Biochemist: Which surface of Protein SanA, from Imperialibacter, does this nanobody cover?

Target sequence: MLGGLVFAFVISSNVWIMWKTTDDIHFNVEEIPAVDVGVVLGTSKRSVDGGANSFFTTRMEAAAKLYKAGKVKHLILSGDNNTKYYNEPQDMFNALVQLGVPAQDMTMDYAGFRTLDSIVRSKEVFGQNEIVIITQQFHAYRALFISKFYGIKAVTFASDDAAKSGMKSVVSREWLARPKAILDLYVLKQPPKFLGEKEIIEIRK

Starting nanobody: QVQLQESGGGLVQAGGSLRLSCAVSGITFSTLNMYWYRQAPGKQRELVAIITSSGDPYYADSAKGRFTISRDNTKNTVYLQMDNLKPEDTAVYYCNARNYRGRYWGQGTQVTVSS

Predicted structure:
């Protein structure tokens, strides 16, 4: 009885989240509305085995493509910075400069500890009511669901396919992450880990 | 308390040079990314240069090739060497530090470039 209810909750959570958000996931940059700010969600530059993380690489390429197409004027690079040797926003910044995104059009957000933190901080710290989120498709459903919960108008630009390695693992984890997001938002009412003071982003023209 | 103190501003002729300094106290300097911003009268504040905690420099388009940012972790100080100055470089220059807790600003130092 209890096992059946947990299983039904997991399935229903995933169906609901995907159904509610799938129309806001775009793979073609031309479909993305022009807005002021794109938010690049953090991921590790390195995989757990020490090699390059293909999700990081394709995510940076997608962010650069979005910027170069004129769809965003500024990128917020949101990630974890828990030691001086592990700094996701700095890693993303370095990669995007190499891809031709000007330093003045990027802001590093060091308090993007979780997807929820990155999204809420885009509004509450950086003052953005409409954003484009840059992440992989498997993650986009949950990111968009959190955005809708907080009343933040968002679509995702998802870079597909190039990040095929490790896909089974991340898809499997997302099946559990989505029901957890519902619990965190509606039952546990988890707040952002750290909001801090409002920050004005220096957005060019 | 975190304190950023800029110095080295002043009046200079076009084509001249200035070196700005920013001394940082009240926070662990070696973990900070350090920034120079400037704001001309009636204009939006704009980025000039970044130097990361690892020492990697980055420049806004207006600064490339003329300005050099550097840091000295033993003196808790960041520098901005400004060469070949132009009248459009006239602004208040602000030192800024950033970590996960937020942004910290200095009071600014005036740079005036006469034609």
């Amino acid at each position: 009885m209890l096992g059946g209810l947990v299983f039904a909750f997991v399935i229903s959570s995933n169906v609901w989240i995907m159904w509610k958000t799938t129309d806001d996931i775009h793979f073609n940059v031309e479909e993305i509305p022009a807005v002021d700010v794109g938010v690049v969600l953090g991921t590790s530059k390195r995989s757990v085995d020490g090699g390059a993380n293909s999700f990081f690489t394709t995510r940076m390429e997608a962010a650069a493509k979005l910027y170069k197409a004129g769809k965003v004027k500024h990128l917020i690079l949101s990630g974890d910075n828990n030691t001086k040797y592990y700094n996701e926003p700095q890693d993303m910044f370095n990669a995007l400069v190499q891809l031709g995104v000007p330093a003045q059009d990027m802001t590093m957000d060091y308090a993007g500890f979780r997807t929820l933190d990155s999204i809420v901080r885009s509004k509450e710290v950086f003052g953005q009511n409409e954003i484009v989120i840059i992440t992989q498709q498997f993650h986009a459903y949950r990111a968009l669901f959190i955005s809708k919960f907080y009343g933040i108008k968002a679509v995702t630009f998802a870079s597909d396919d190039a990040a095929k390695s490790g896909m089974k693992s991340v898809v499997s984890r997302e099946w559990l992450a989505r029901p957890k997001a519902i619990l965190d938002l509606y039952v546990l009412k988890q707040p952002p880990k750290f909001l801090g003071e409002k920050e004005i982003i220096e957005i060019r023209k | 308390q975190v304190q950023l103190q800029e110095s080295g501003g002043g009046l200079v002729q076009a084509g001249g040079s200035l070196r700005l300094s920013c001394a940082v106290s009240g926070i662990t300097f070696s973990t900070l990314n350090m920034y120079w911003y400037r704001q001309a009268p009636g204009k939006q504040r704009e980025l000039v240069a970044i130097i990361t905690s690892s020492g990697d420099p980055y420049y806004a388009d207006s600064a490339k090739g003329r300005f050099t940012i550097s840091r000295d972790n033993t003196k808790n100080t960041v520098y901005l060497q400004m060469d070949n100055l132009k009248p459009e470089d006239t602004a208040v220059y602000y030192c800024n530090a950033r970590n996960y807790r937020g942004r910290y600003w200095g009071q600014g130092t005036q740079v005036t470039v006469s034609s």

Structural biologist: A helix bearing Q90, F93, N94 and V97, the stretch from A103 to Y110, and an acidic loop with E199 and E202. Every structure and binding change here is a computational prediction, not an observation. Numbering is sequential along each chain, with no antibody scheme.

Biochemist: The first candidate has R98→V and Y100→D in CDR3. R98 forms a salt bridge with target E199, and Y100 rests on target Y110. Does this favour or disfavour binding?

Structural biologist: It strongly disfavours predicted binding and is dropped. Both new residues touch Y110, but binder R103 loses its bonds to target I200 and E202. Aspartate probably replaces an aromatic ring poorly.

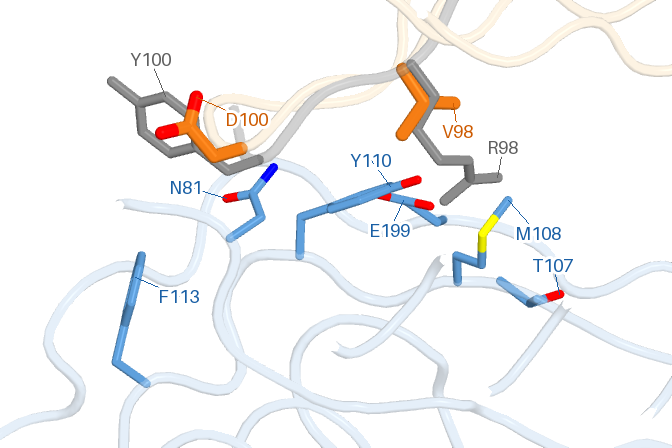
R98→V and Y100→D near target Y110 and E199, with old side chains gray, new ones orange and target residues blue. Here and below, any dashes link polar atoms that lie close in one sampled model; the discussion ignores those that don't recur across predictions.

Biochemist: Back at the start, take T31→D in CDR1, R98→Q and N99→D. R98 pairs with E199, while T31 and N99 only graze target K84 and Y110. Is the change neutral?

Structural biologist: No, the predicted benefit is large, making this the best design so far. Q98 hydrogen-bonds to target M108's backbone and lies against Y110; neither aspartate holds a contact. Glutamine's amide may explain the gain, though it isn't tested alone. Binder R103 loses those same bonds, so they seem dispensable.

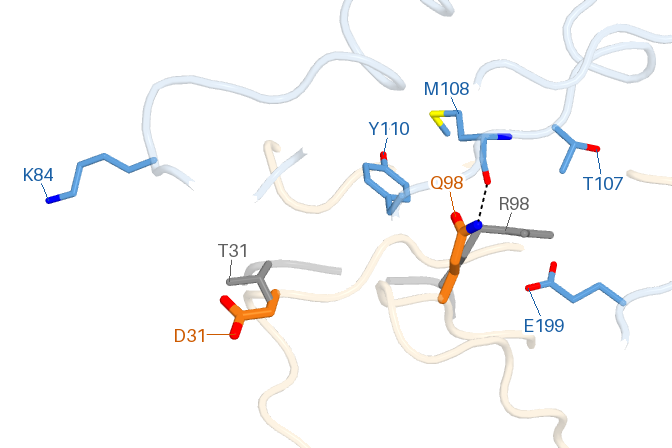
R98→Q and T31→D near target K84, M108 and Y110.

Biochemist: On that design, do D56→S and Y58→D in CDR2, plus Y100→W, leave binding intact? D56 brushes target Q90, Y100 meets Y110, and Y58 covers F93 and V97 while hydrogen-bonding to N94.

Structural biologist: No, predicted binding is badly impaired. The binder shifts: D58 bonds to target A103 and Q104, W100 meets N81, and S56 skims V97. Uncovering the helix's hydrophobic patch is a plausible cost.

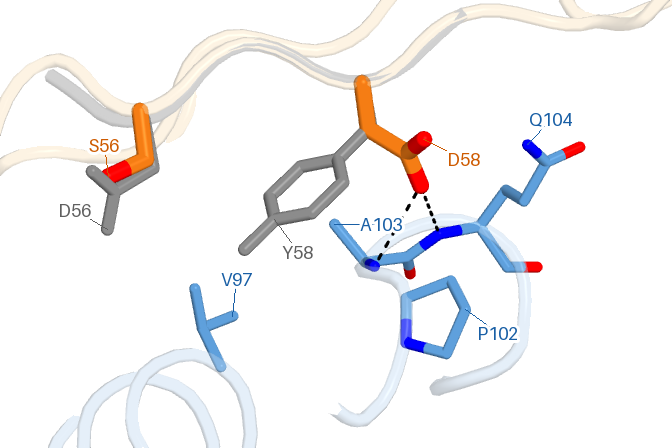
Y58→D and D56→S near target V97, A103 and Q104, with the old binder laid onto the new pose.

Biochemist: Is D56→S with R103→K a poorer binder than the best design so far? D56 skims Q90, and R103, in CDR3, lies along target E199 in a salt bridge.

Structural biologist: Yes, far poorer in the model. K103 keeps the bridge but not the packing, S56 holds nothing, and the binder shifts. Arginine's broad guanidinium may offer more than charge.

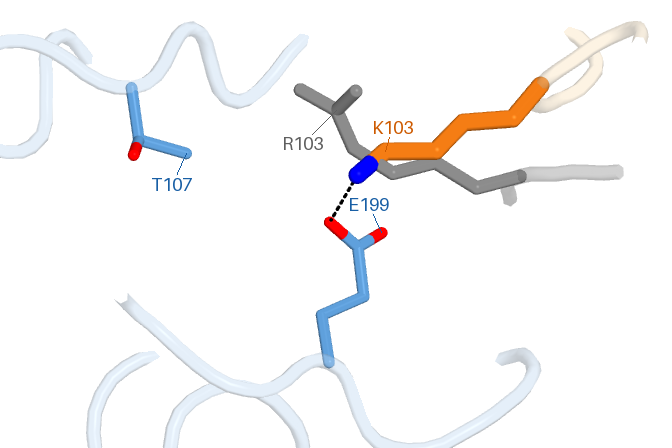
R103→K near target T107 and E199.

Biochemist: Do Q98→T, D99→N and R101→K reduce affinity? Q98 engages target M108 and Y110, D99 is free, and R101 leans on target F194.

Structural biologist: Yes, predicted affinity falls sharply. K101 still meets F194, but neither T98 nor N99 holds a contact. Threonine is probably too short to reach the M108 backbone.

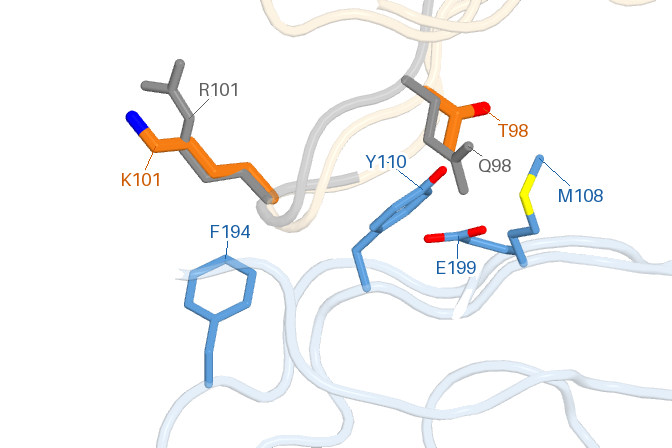
Q98→T and R101→K near target M108, Y110 and F194.

Biochemist: What about Y58→L with R101→H, replacing the residues on the target's helix and on F194?

Structural biologist: They heavily disfavour predicted binding. No reliable binding arrangement emerges, so contacts can't tell us which edit is responsible.

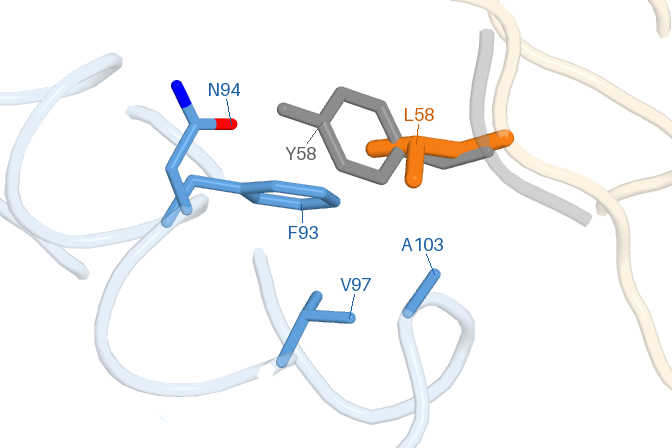
Y58→L near target F93, N94 and V97.

Biochemist: N33, in CDR1, hydrogen-bonds to target Y110, and I50, in CDR2, touches F93. Is N33→A with I50→Y neutral?

Structural biologist: No, it's predicted to be very detrimental. The binder docks differently, with A33 at target Q90 and Y50 at N94, V97 and Q98. Alanine cannot make the Y110 bond, and tyrosine may crowd isoleucine's place.

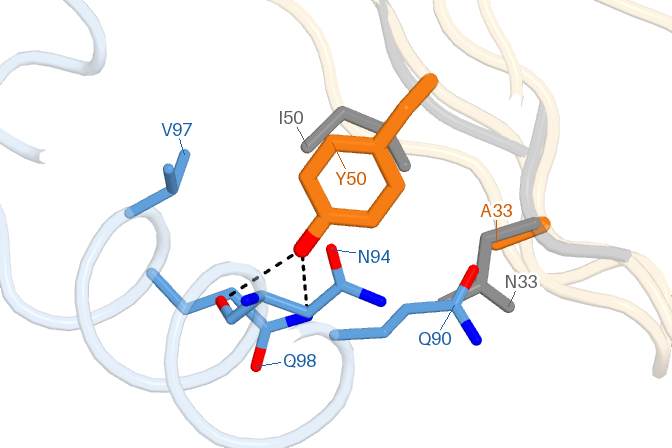
I50→Y and N33→A near target Q90, N94, V97 and Q98, with the old binder laid onto the new pose.

Biochemist: S54, in CDR2, hydrogen-bonds to target Q90, and R101 contacts F194. Do S54→G and R101→K preserve binding?

Structural biologist: Yes, the prediction is essentially unchanged, and they aren't kept. G54 gives up the bond, while K101 stays on F194. Lysine seems adequate there, which points to Q98→T or D99→N for the earlier drop.

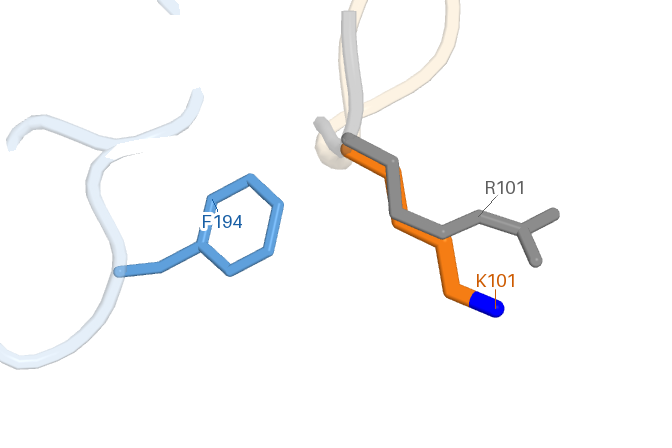
R101→K beside target F194.

Biochemist: Is the candidate with S54→H and R103→N a weaker binder? The old residues bond to target Q90 and E199.

Structural biologist: Yes, much weaker by prediction. H54 makes no lasting contact, and N103 offers E199 only a hydrogen bond. Since losing the Q90 bond is tolerable with glycine, I suspect the missing arginine.

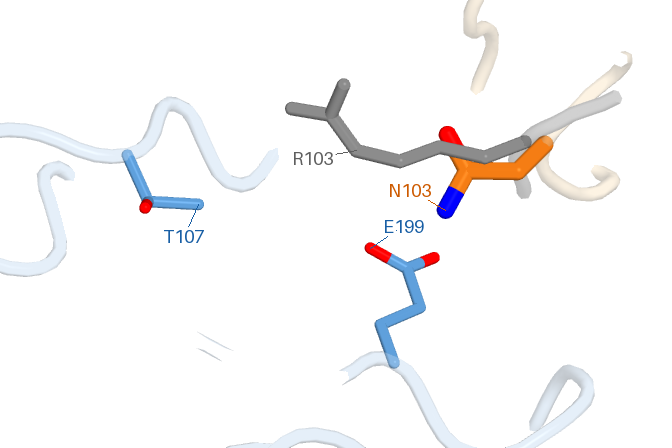
R103→N near target T107 and E199.

Biochemist: Do T52→R, Y58→W and Y59→N, all in CDR2, lower affinity? T52 touches target Q90, Y58 covers the helix, and Y59 grazes A103 and Q104.

Structural biologist: No, predicted affinity stays about level, so the best design so far stands. In a shifted pose, R52 adds a salt bridge to target D91 and N59 loses contact. W58 covers F93 and V97 without the N94 bond, suggesting the ring matters more.

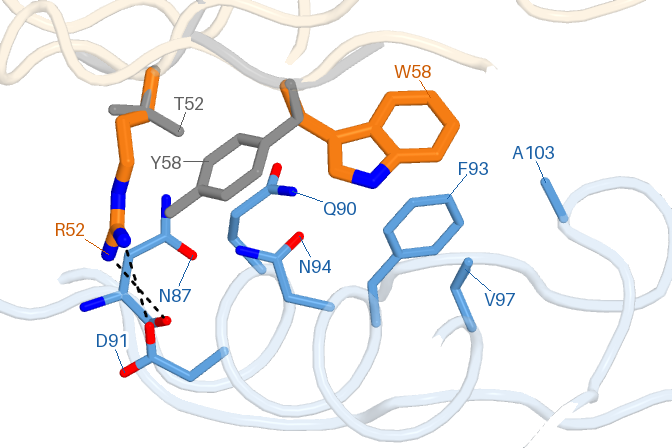
Y58→W and T52→R near target D91, F93 and V97, with the old binder laid onto the new pose.

Biochemist: How do D56→E, Y58→T and R103→K affect binding? D56 is just within reach of target Q90, Y58 spans F93, N94 and V97, and R103 pairs with E199.

Structural biologist: They strongly disfavour it in the model. The binder shifts, E56 brushes N94, and K103 holds E199. T58 keeps F93 and N94 but misses V97, perhaps being too small.

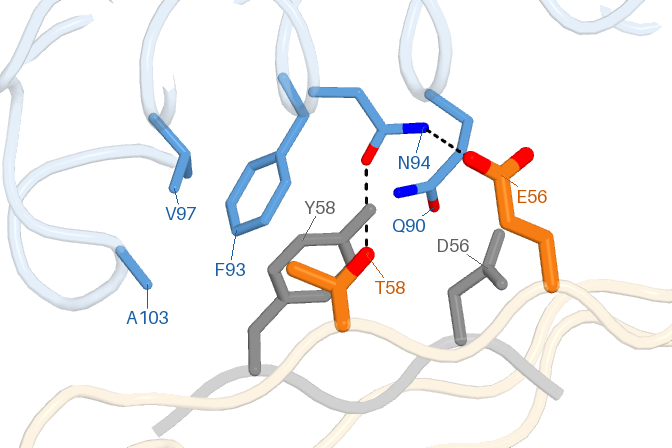
Y58→T and D56→E near target F93, N94 and V97.

Biochemist: Are S54→V, G102→D and R103→G neutral? S54 bonds to target Q90, G102 skirts E199, and R103 bridges to it.

Structural biologist: No, the predicted harm is large, and the binder can't be placed confidently. Removing a positive charge and adding a negative one near E199 could be repulsive.

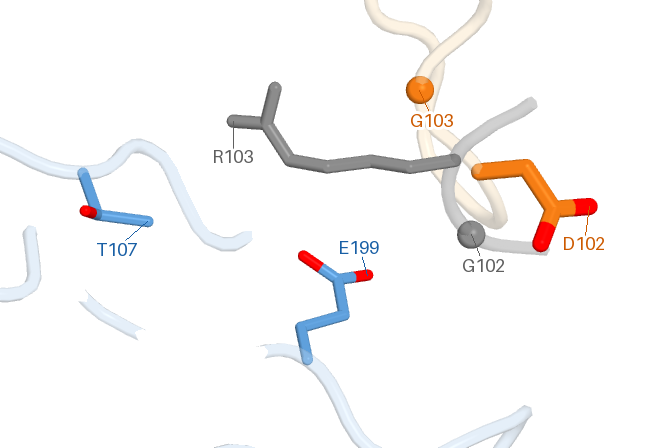
R103→G and G102→D near target T107 and E199.

Biochemist: Does binding survive S54→D, D56→Y and Y58→R? The first two touch target Q90, D56 only faintly, and Y58 sits on the helix.

Structural biologist: It's predicted to suffer greatly. D54 and Y56 hardly reach the target. R58 lies on F93 and V97 without bonding to N94, and a flexible, charged chain may suit that patch less than a ring.

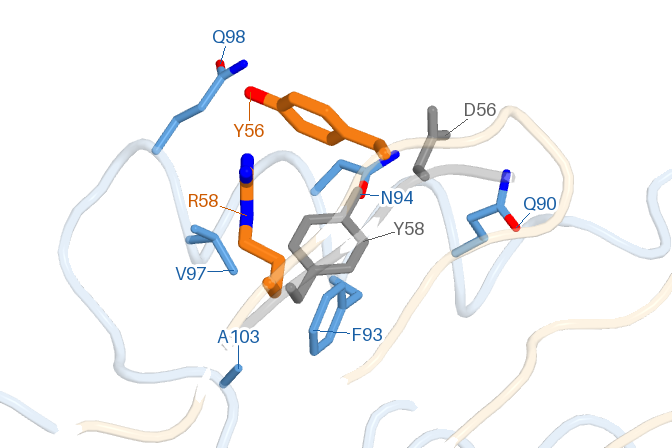
Y58→R and D56→Y near target F93, V97 and Q98.

Biochemist: Is Q98→V, Y100→R and R101→Y a poorer combination? Those positions contact target M108, Y110 and F194.

Structural biologist: Yes, predicted binding is far poorer. R100 bridges to target D80 and touches N81, Y110 and F113, but V98 loses the M108 bond and Y101 only skims F194. Those losses may outweigh the additions.

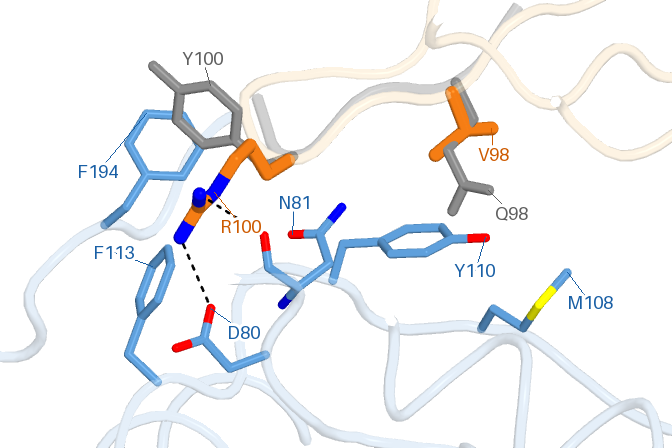
Y100→R and Q98→V near target D80, M108 and Y110.

Biochemist: Do S54→D and R101→E, at the contacts with target Q90 and F194, reduce affinity?

Structural biologist: Yes, steeply in the prediction, with no dependable pose. Reversing the charge near the target's acidic loop could be responsible, but the edits aren't separated.

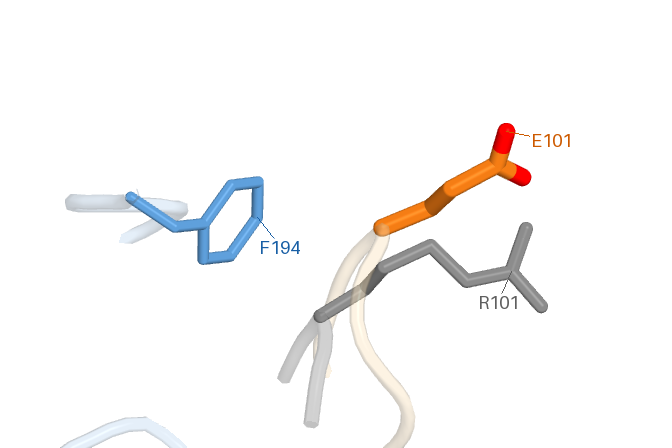
R101→E near target F194, with the variant laid onto the earlier design's pose.

Biochemist: N33 touches and hydrogen-bonds to target Y110, while D56 grazes Q90. Which way do N33→T and D56→Y push binding?

Structural biologist: They favour predicted binding, and this becomes the best design so far. T33 keeps both Y110 interactions, Y56 has no stable contact, and binder Y58 now also rests against N94. Threonine may fit more snugly, but the contacts don't settle which edit helps.

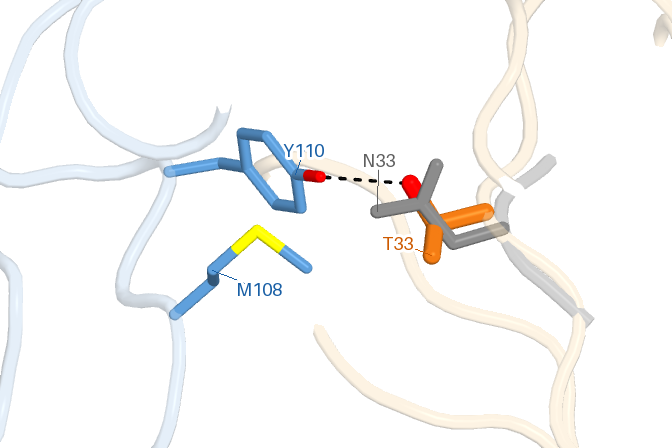
N33→T near target M108 and Y110.

Biochemist: On that background, is T52→W with S54→Q neutral? Both old residues contact target Q90.

Structural biologist: Yes, about neutral in the model, and not carried forward. W52 reaches target Q90, F93, M108 and Y110, and Q54 keeps the Q90 bond. Losses elsewhere, including binder Y58's bond to N94, may cancel the gain.

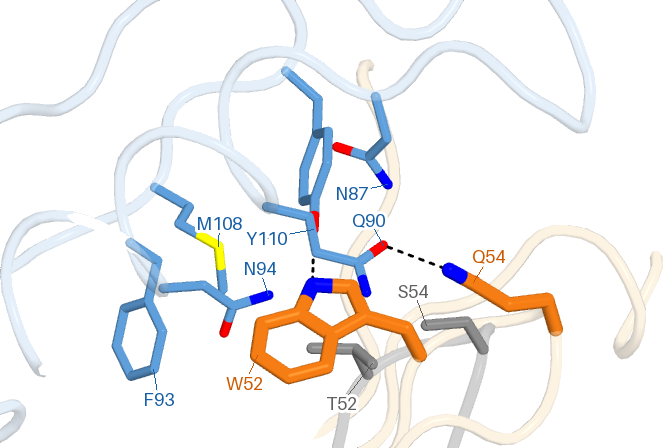
T52→W and S54→Q near target Q90, F93, M108 and Y110.

Biochemist: Do Y35→T in CDR1, I50→V and Y100→G leave binding intact? Y35 brushes target M108, I50 touches F93, and Y100 now nestles among Y110, F113 and F194.

Structural biologist: No, predicted binding is severely impaired. T35 loses contact, V50 slips off F93, and G100 only grazes the aromatic cluster. Shrinking all three probably leaves gaps.

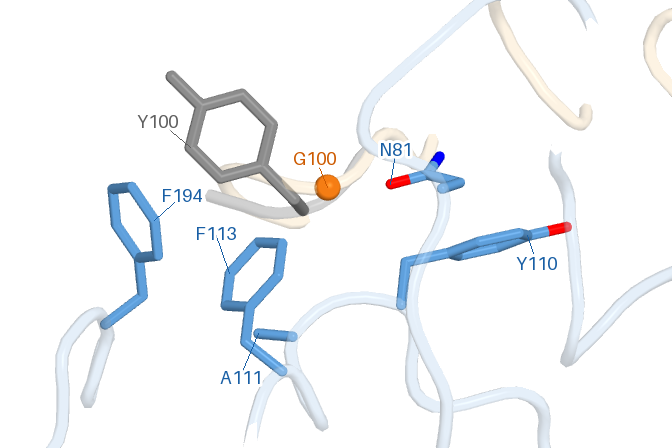
Y100→G near target Y110, F113 and F194.

Biochemist: Which design is best overall?

Structural biologist: The one with T31→D, N33→T, D56→Y, R98→Q and N99→D. It's predicted to bind far better than the start, with a confidently modelled interface.

Final sequence: QVQLQESGGGLVQAGGSLRLSCAVSGITFSDLTMYWYRQAPGKQRELVAIITSSGYPYYADSAKGRFTISRDNTKNTVYLQMDNLKPEDTAVYYCNAQDYRGRYWGQGTQVTVSS

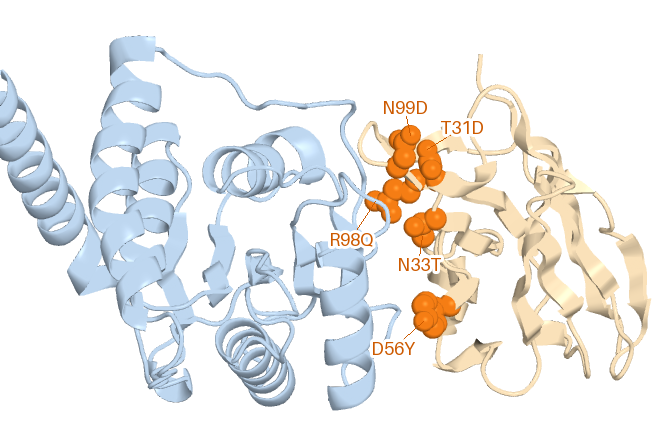
The final complex, target pale blue and binder pale orange, with side chains that differ from the start as orange spheres.

Biochemist: So what does this target want from a binder?

Structural biologist: The predictions favour a large aromatic at binder position 58 over target F93 and V97, with isoleucine at 50 alongside. Around target Y110, they favour tyrosine at 100, a small hydrogen-bonding residue such as threonine at 33, and glutamine at 98 reaching M108's backbone. Arginine or lysine at 101 suits target F194, and arginine at 103 suits E199. The binder's framework residues R45, L47 and D61, never edited, hold target E202, A103 and Q104.

Binder positions 52 and 54 look more forgiving, and extra contacts alone bring no assured gain. Avoid shrinking the aromatics, replacing R103 or putting acids at 100 to 102. Because the edits come in groups, each of these preferences remains an inference.